A binder for this site has to cover a patch of loops in which charged arginines and polar histidines sit beside greasy leucines and a phenylalanine. It must shield the nonpolar surface from water without leaving the polar groups, including stretches of exposed backbone, short of partners. The target is a DUF192 domain-containing protein from Aeromicrobium, and the binder is a nanobody (VHH). Every structure and binding effect described here comes from computation, not from measurement.

Target sequence: MTRLIVDGRDVAPVEIADTARSRRRGLLGRDGIDGALWLRPCRHVHGLRMRFDLDIAHVTRSGHVIAVDVLRRNRLGSFQRGTASIIEAERGAFEQWGLVAGSHVAAEPAS

Starting nanobody: QVQLQESGGGLVQAGGSLRLSCAASGNPDDLANMGWYRQAPGKEREFVAAIIDNDDIIYADSVKGRFTISRDNAKNTVYLQMNSLKPEDTAVYYCASGDSDYWGQGTQVTVSS

Predicted structure:
């Protein structure tokens, strides 16, 4: 199981969405997620037809978090310059993980 | 930095049709996701239809099969073709883009029985 690393800390499982189909599907049809979904590459997202609100992080190619925001369900997403990928989680999860703008994130295999 | 202008609303008999237009200008990245919402008096604004990343189209279940969203990229205009209109479709229709922080002023659609 791939793990989300925030500032060197293993905080949660992470699913990688790196195909066009998986990025387009996102978290549709789900009532939640254990951990995070990391969409790579991805520059913006939407909450249309989602069943729950999301924490989203805009991540550069080097793994630097440049912005975090809440994406309400049934809202169109926004663009943030410099975004190479996006991490999504249930609203409130980033606070638990200490994931903020300025954090460094990575995906690593479970040890 | 996005400007949106809706047009094409009006009064129509049940079963009739209308075509709404949304003329848009602004940063192309902010216009990649565009859609329509509506708000009836005393109700919350609800999603109607969207074009996502210029290739995916999403409809609310209540309008699927009756409404068609399309885009003319040469004119930066998004359209909502509304067929088989019902009194329940009566609302102010809003064009939206980006994170739904960019809205037009709305156009009234009234469907009489």
């Amino acid at each position: 199981m791939t793990r989300l690393i925030v500032d060197g800390r293993d905080v949660a499982p992470v699913e990688i969405a790196d195909t066009a189909r998986s990025r387009r599907r996102g978290l549709l049809g789900r009532d939640g997620i254990d951990g995070a979904l990391w969409l790579r590459p991805c520059r913006h997202v939407h909450g249309l037809r989602m069943r729950f609100d999301l924490d989203i992080a805009h991540v550069t190619r080097s793994g630097h978090v440049i912005a975090v925001d809440v994406l309400r369900r049934n809202r169109l997403g926004s663009f943030q310059r410099g975004t190479a990928s996006i991490i999504e989680a249930e609203r409130g999860a980033f606070e638990q993980w200490g994931l903020v703008a300025g954090s460094h994130v990575a995906a690593e295999p479970a040890s | 930095q996005v400007q949106l202008q809706e047009s094409g609303g009006g009064l129509v008999q049940a079963g009739g049709s209308l075509r709404l237009s949304c003329a848009a200008s602004g940063n192309p990245d902010d216009l990649a996701n565009m859609g329509w919402y509506r708000q009836a008096p005393g109700k919350e604004r609800e999603f109607v239809a969207a074009i996502i990343d210029n290739d995916d189209i999403i409809y609310a279940d209540s309008v699927k099969g009756r409404f068609t969203i399309s885009r003319d990229n040469a004119k930066n205009t998004v359209y909502l073709q509304m067929n088989s209109l019902k009194p329940e479709d009566t609302a102010v229709y809003y064009c939206a883009s980006g994170d739904s922080d960019y809205w037009g002023q709305g156009t009234q659609v009234t469907v009489s029985s």

Numbering runs sequentially along each chain and follows no antibody scheme. Mutations are always in the binder, and each trial is compared with the template, the best design up to that point.

The first trial is S100Y in CDR3, where the serine packs against target R75 and hydrogen-bonds to the backbone of target L76. The result is a predicted loss. The variant has no reliable docked position, so its contacts cannot be read, but a tyrosine ring may be too large for a spot this close to the target's main chain.

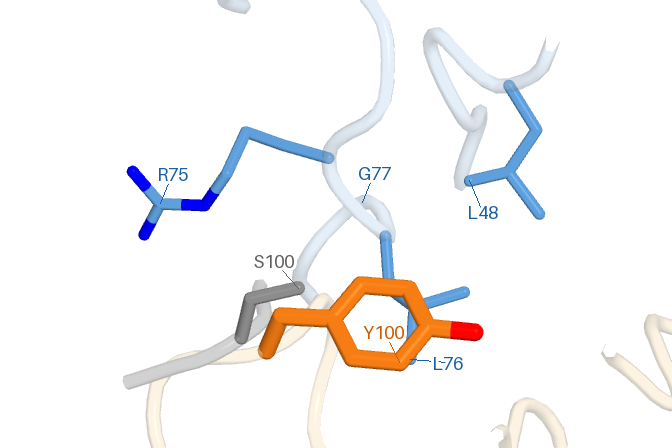
S100Y superposed near target L48, R75, L76 and G77, with the old side chain gray, the new one orange and target residues blue. These views use one predicted model apiece and draw its polar contacts as dashes; the text goes by what most predictions agree on, which may be fewer bonds.

G98L adds a side chain to a CDR3 glycine whose backbone hydrogen-bonds to that of target G77. It is predicted to be deleterious, and the binding mode becomes uncertain. Glycine lets two main chains approach closely, which leucine probably hinders.

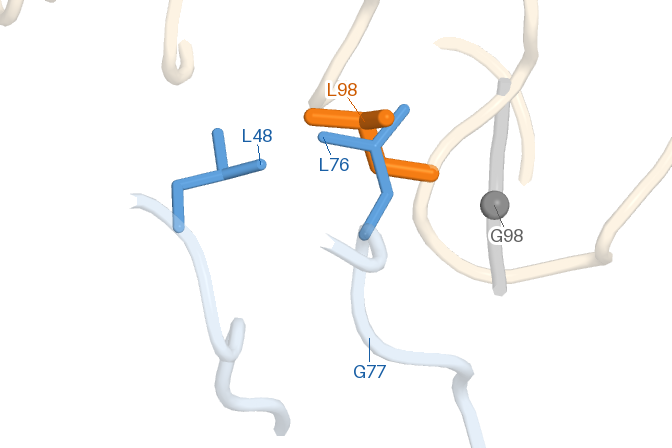
G98L in an overlay with target L48, L76 and G77.

In CDR2, I52 rests against target H46 and L48. Replacing it, as I52F, gives a predicted gain and a new template. The ring packs on target H44, H46 and L76, while binder A50 reaches target L76 and binder A32 and D53 reach target F79. Two hydrogen bonds go, from binder Y59 to target R49 and from binder S100 to target L76. A flat aromatic face seems to fit between the histidines and the leucine well enough to outweigh them.

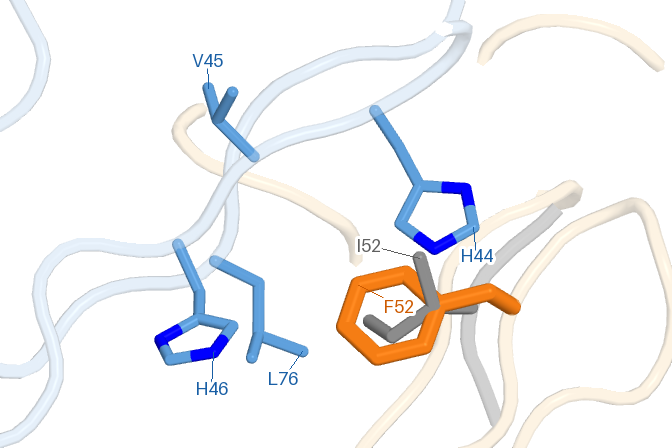
I52F in an overlay with target H44, V45, H46 and L76.

D99Q changes a CDR3 aspartate that, in this template, forms a backbone-to-backbone hydrogen bond with target L76. The predicted effect is positive, and the mutation is kept. Glutamine packs on target S78, and binder D101 recovers a salt bridge to target R75 seen in the starting design. A longer, uncharged side chain may lie more comfortably along this loop.

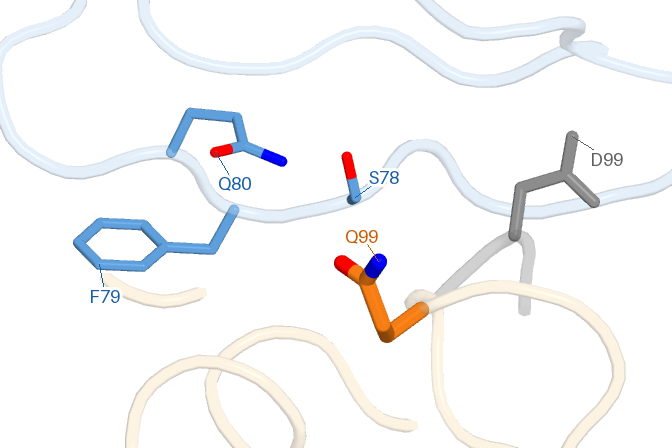
D99Q in an overlay with target S78, F79 and Q80.

D30E/Y102K alters one residue in CDR1 and one in CDR3, neither in steady contact with the target. The pair is predicted to be beneficial and joins the template. E30 still makes no lasting contact, and K102 only grazes target R75. Binder Q99 gains a hydrogen bond to the backbone of target F79, and binder D101 trades its salt bridge with target R75 for a backbone hydrogen bond. The effect may be indirect, and neither mutation can be credited alone.

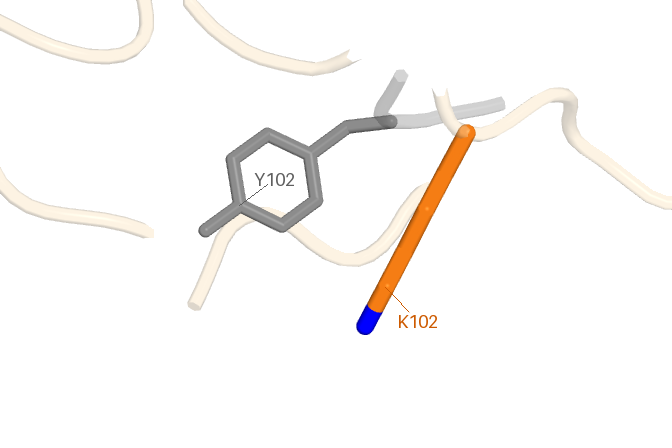
Y102K, with no target residue near enough to draw.

D53G removes a CDR2 side chain that forms a salt bridge with target R43, hydrogen-bonds to target H44 and packs on target F79. This brings a predicted loss. Glycine keeps none of those contacts, and binder D101 loses its backbone bond to target R75. A new bond from binder N33 to the backbone of target S78 apparently cannot make up for the missing carboxylate.

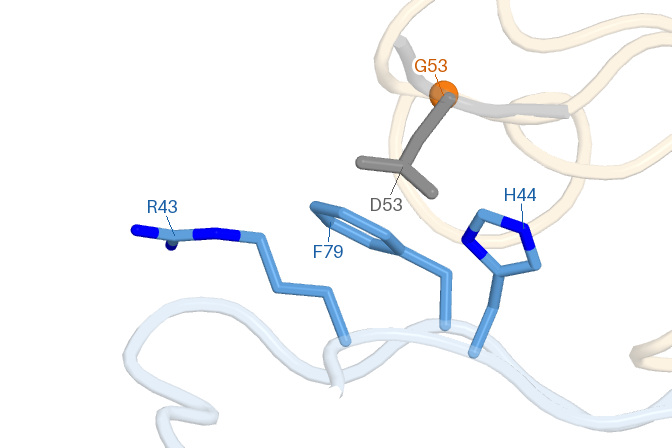
D53G beside target R43, H44 and F79.

F52E puts an acid in place of the ring that packs on target H44, H46 and L76. A large loss is predicted, with no dependable model of the complex. Although the site is rich in arginine, this spot probably needs nonpolar packing, and a carboxylate would be costly to bury against leucine.

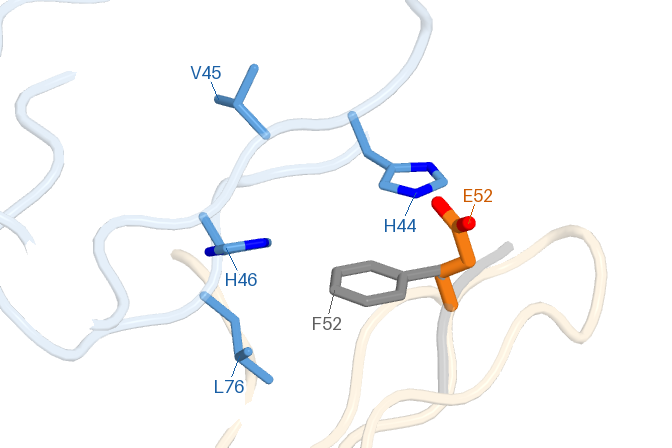
F52E superposed near target H44, V45, H46 and L76.

F52H offers the same three target residues a different aromatic ring. The predicted effect is strongly negative, and the nanobody's placement is uncertain. Aromaticity alone seems insufficient, since histidine is smaller and more polar than phenylalanine.

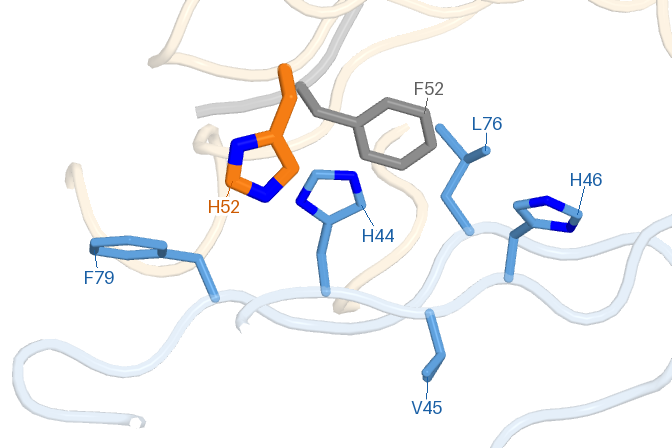
F52H superposed near target H44, V45, H46, L76 and F79.

D29A/N33D changes two CDR1 residues. D29 packs on target F79 and pairs with target R81, while N33 hydrogen-bonds to the backbone of target G77. Together the mutations are predicted to be highly deleterious, and no convincing complex emerges. Alanine cannot form the salt bridge and aspartate lacks asparagine's hydrogen-bond donor, so either or both could be responsible.

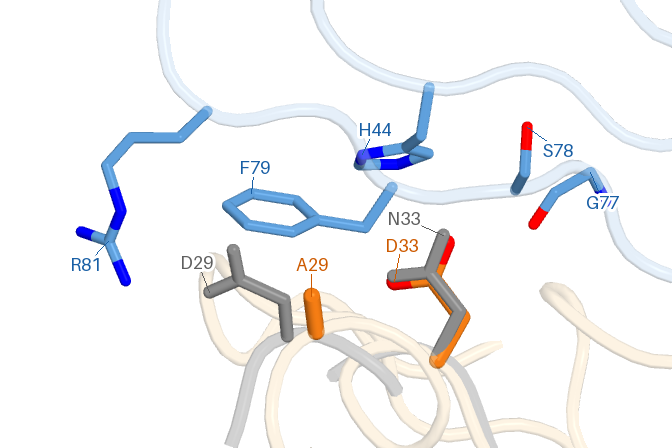
D29A/N33D in an overlay with target H44, G77, S78, F79 and R81.

G35L enlarges a CDR1 glycine that just brushes target L76. The outcome is a large predicted loss, without a trustworthy pose. The light contact may mean that the target's leucine already occupies the space a side chain would need.

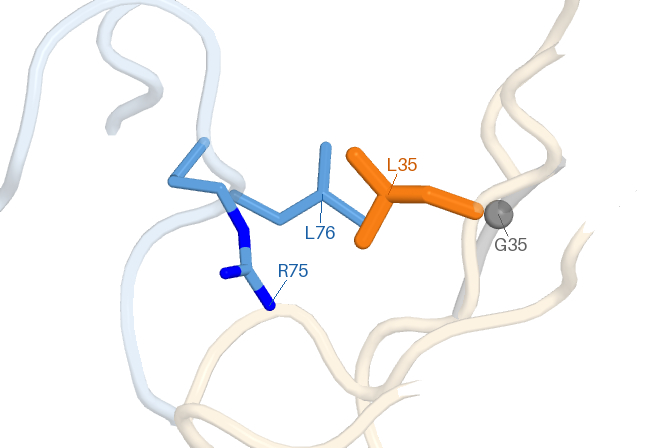
G35L superposed near target R75 and L76.

F52W/D101R enlarges the ring lying on target H44, H46 and L76 and reverses the charge of D101, which now has a salt bridge to target R72 and a backbone hydrogen bond to target R75. The predicted effect is strongly negative, and the docking is unresolved. Tryptophan could crowd the site and arginine could repel the target's arginines, but the trial does not separate the two.

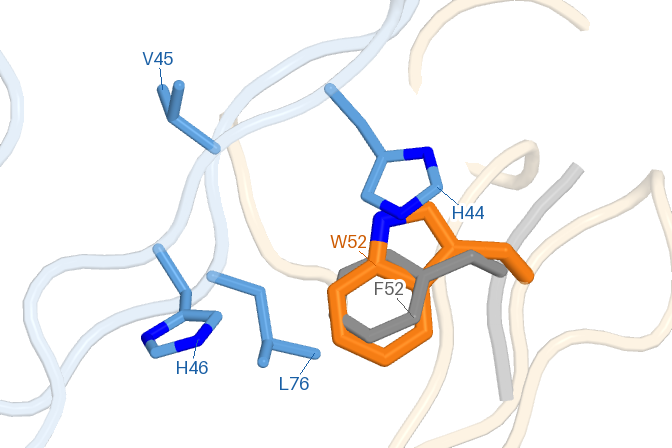
The F52W mutation of this pair, superposed near target H44, V45, H46 and L76.

N33F/F52W combines that tryptophan with a phenylalanine in place of the asparagine bonded to the backbone of target G77. It gives a large predicted loss and no well-defined complex. Two bulkier residues may overfill the interface, and the side chain at 33 can no longer hydrogen-bond. Tryptophan has not been tried alone, so its share is unknown.

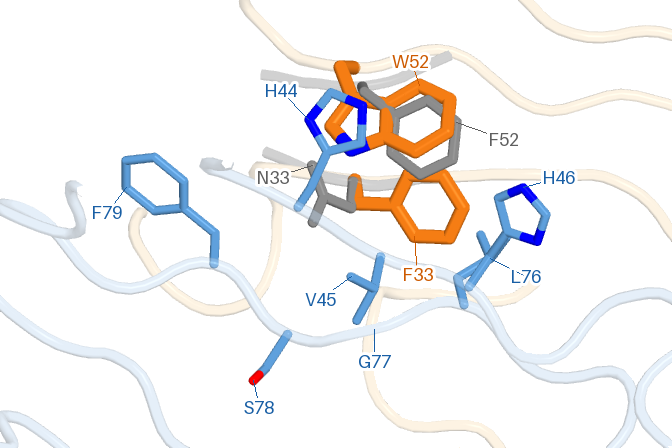
N33F/F52W in an overlay with target H44, V45, H46, L76, G77, S78 and F79.

S100A removes the hydroxyl from a serine whose backbone now hydrogen-bonds to target R75. It is predicted to be deleterious. Alanine has no steady contact, binder Q99 leaves target S78, and binder D101 loses its backbone bond to target R75. Since tyrosine also fared worse here, a small polar residue may be what holds CDR3 in a suitable shape.

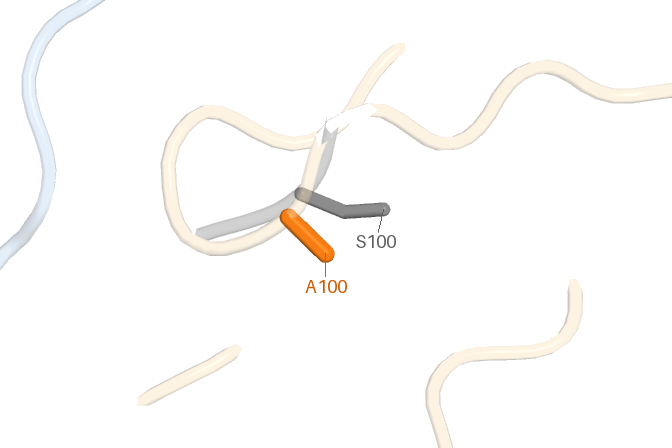
S100A, with no target residue close enough to show.

M34A shortens a CDR1 methionine that has only marginal contact with target L76. The result is a predicted gain, and the template takes the alanine. Its contact stays marginal, but neighboring binder N33 adds a hydrogen bond to the backbone of target S78. This position usually points into the nanobody's core, so CDR1 may settle differently. The same bond appeared with D53G, however, and does not guarantee a gain.

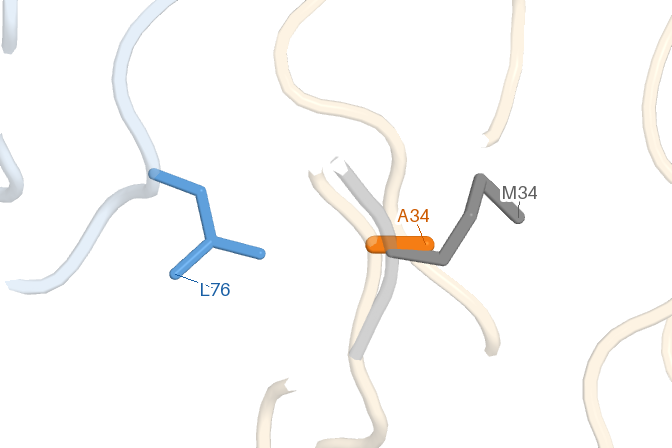
M34A beside target L76.

D53L swaps the aspartate that engages target R43, H44 and F79 for a nonpolar residue of similar shape. A large loss is predicted. Leucine retains the packing on target F79 but neither polar interaction. Taken with D53G, this suggests that the salt bridge and hydrogen bond matter more than filling the space.

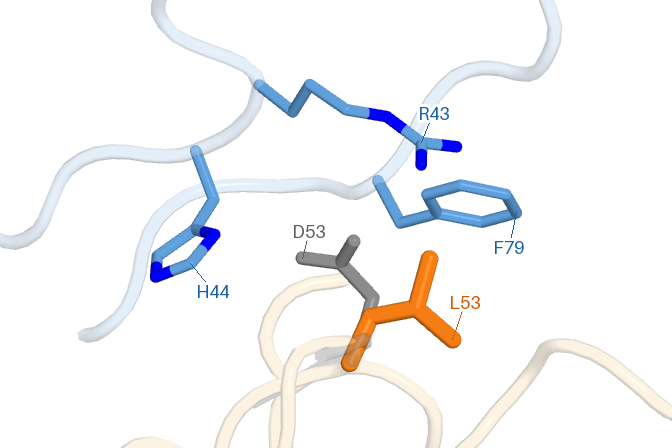
D53L beside target R43, H44 and F79.

Q99M replaces the glutamine that packs on target F79 and hydrogen-bonds to its backbone. It is predicted to be neutral, and the template keeps glutamine. Methionine lacks the hydrogen bond but packs on both target S78 and F79, so a long uncharged side chain seems able to serve either way.

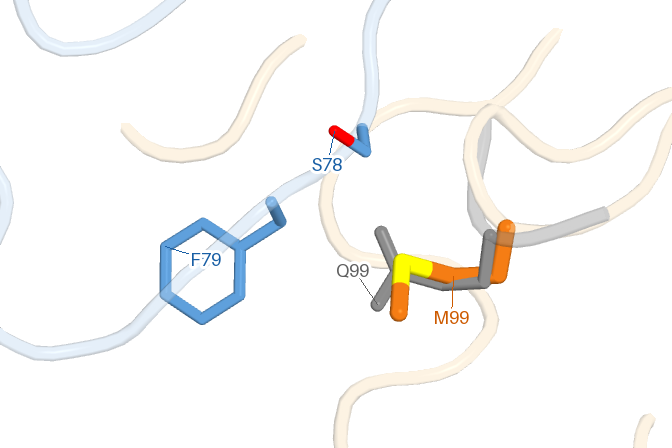
Q99M beside target S78 and F79.

N33Y changes the asparagine now bonded to the backbones of target G77 and S78. The predicted effect is strongly negative. Tyrosine packs on target H44, G77, S78 and F79 and hydrogen-bonds to the backbone of target R43, but the asparagine's bonds are gone. Binder F52 also loses target L76, and binder D53 loses its bond to target H44. The ring appears to make its contacts at the expense of more valuable ones.

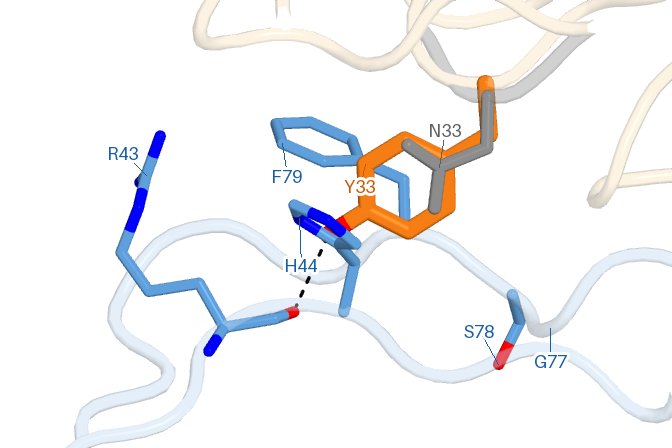
N33Y beside target R43, H44, G77, S78 and F79.

The best design overall carries D30E/M34A/I52F/D99Q/Y102K. It shows a large predicted gain over the starting nanobody, and its interface is modelled with confidence.

Final nanobody: QVQLQESGGGLVQAGGSLRLSCAASGNPDELANAGWYRQAPGKEREFVAAIFDNDDIIYADSVKGRFTISRDNAKNTVYLQMNSLKPEDTAVYYCASGQSDKWGQGTQVTVSS

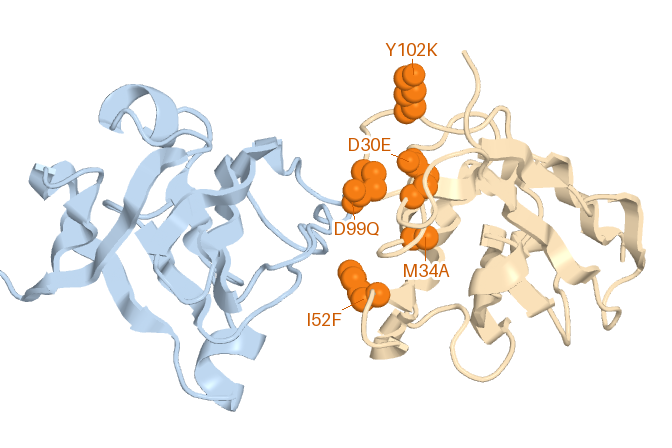
The final complex, with the target pale blue, the binder pale orange and side chains that differ from the start as orange spheres.

For this target, the predictions favor a nonpolar center surrounded by well-placed polar groups. Binder position 52 prefers phenylalanine against target H44, H46 and L76. Position 53 needs an acid facing target R43 and H44, and position 33 suits a compact amide that bonds to the backbones of target G77 and S78. Position 99 accepts glutamine or methionine along target F79, while serine is favored at 100 and alanine over methionine at 34.

Binder D29 and D101 pair with target R81 and R72, and look worth keeping, though neither was changed alone. Untested contacts complete the surface: binder A32 on target F79, Y37 on target N74, F47 on target L48, A50 on target L76, I58 on target H46 and L48, and W103 on target R75. The predictions argue against bulk at binder positions 33, 35, 98 and 100, against polar or charged replacements at 52, and against giving up the carboxylate at 53.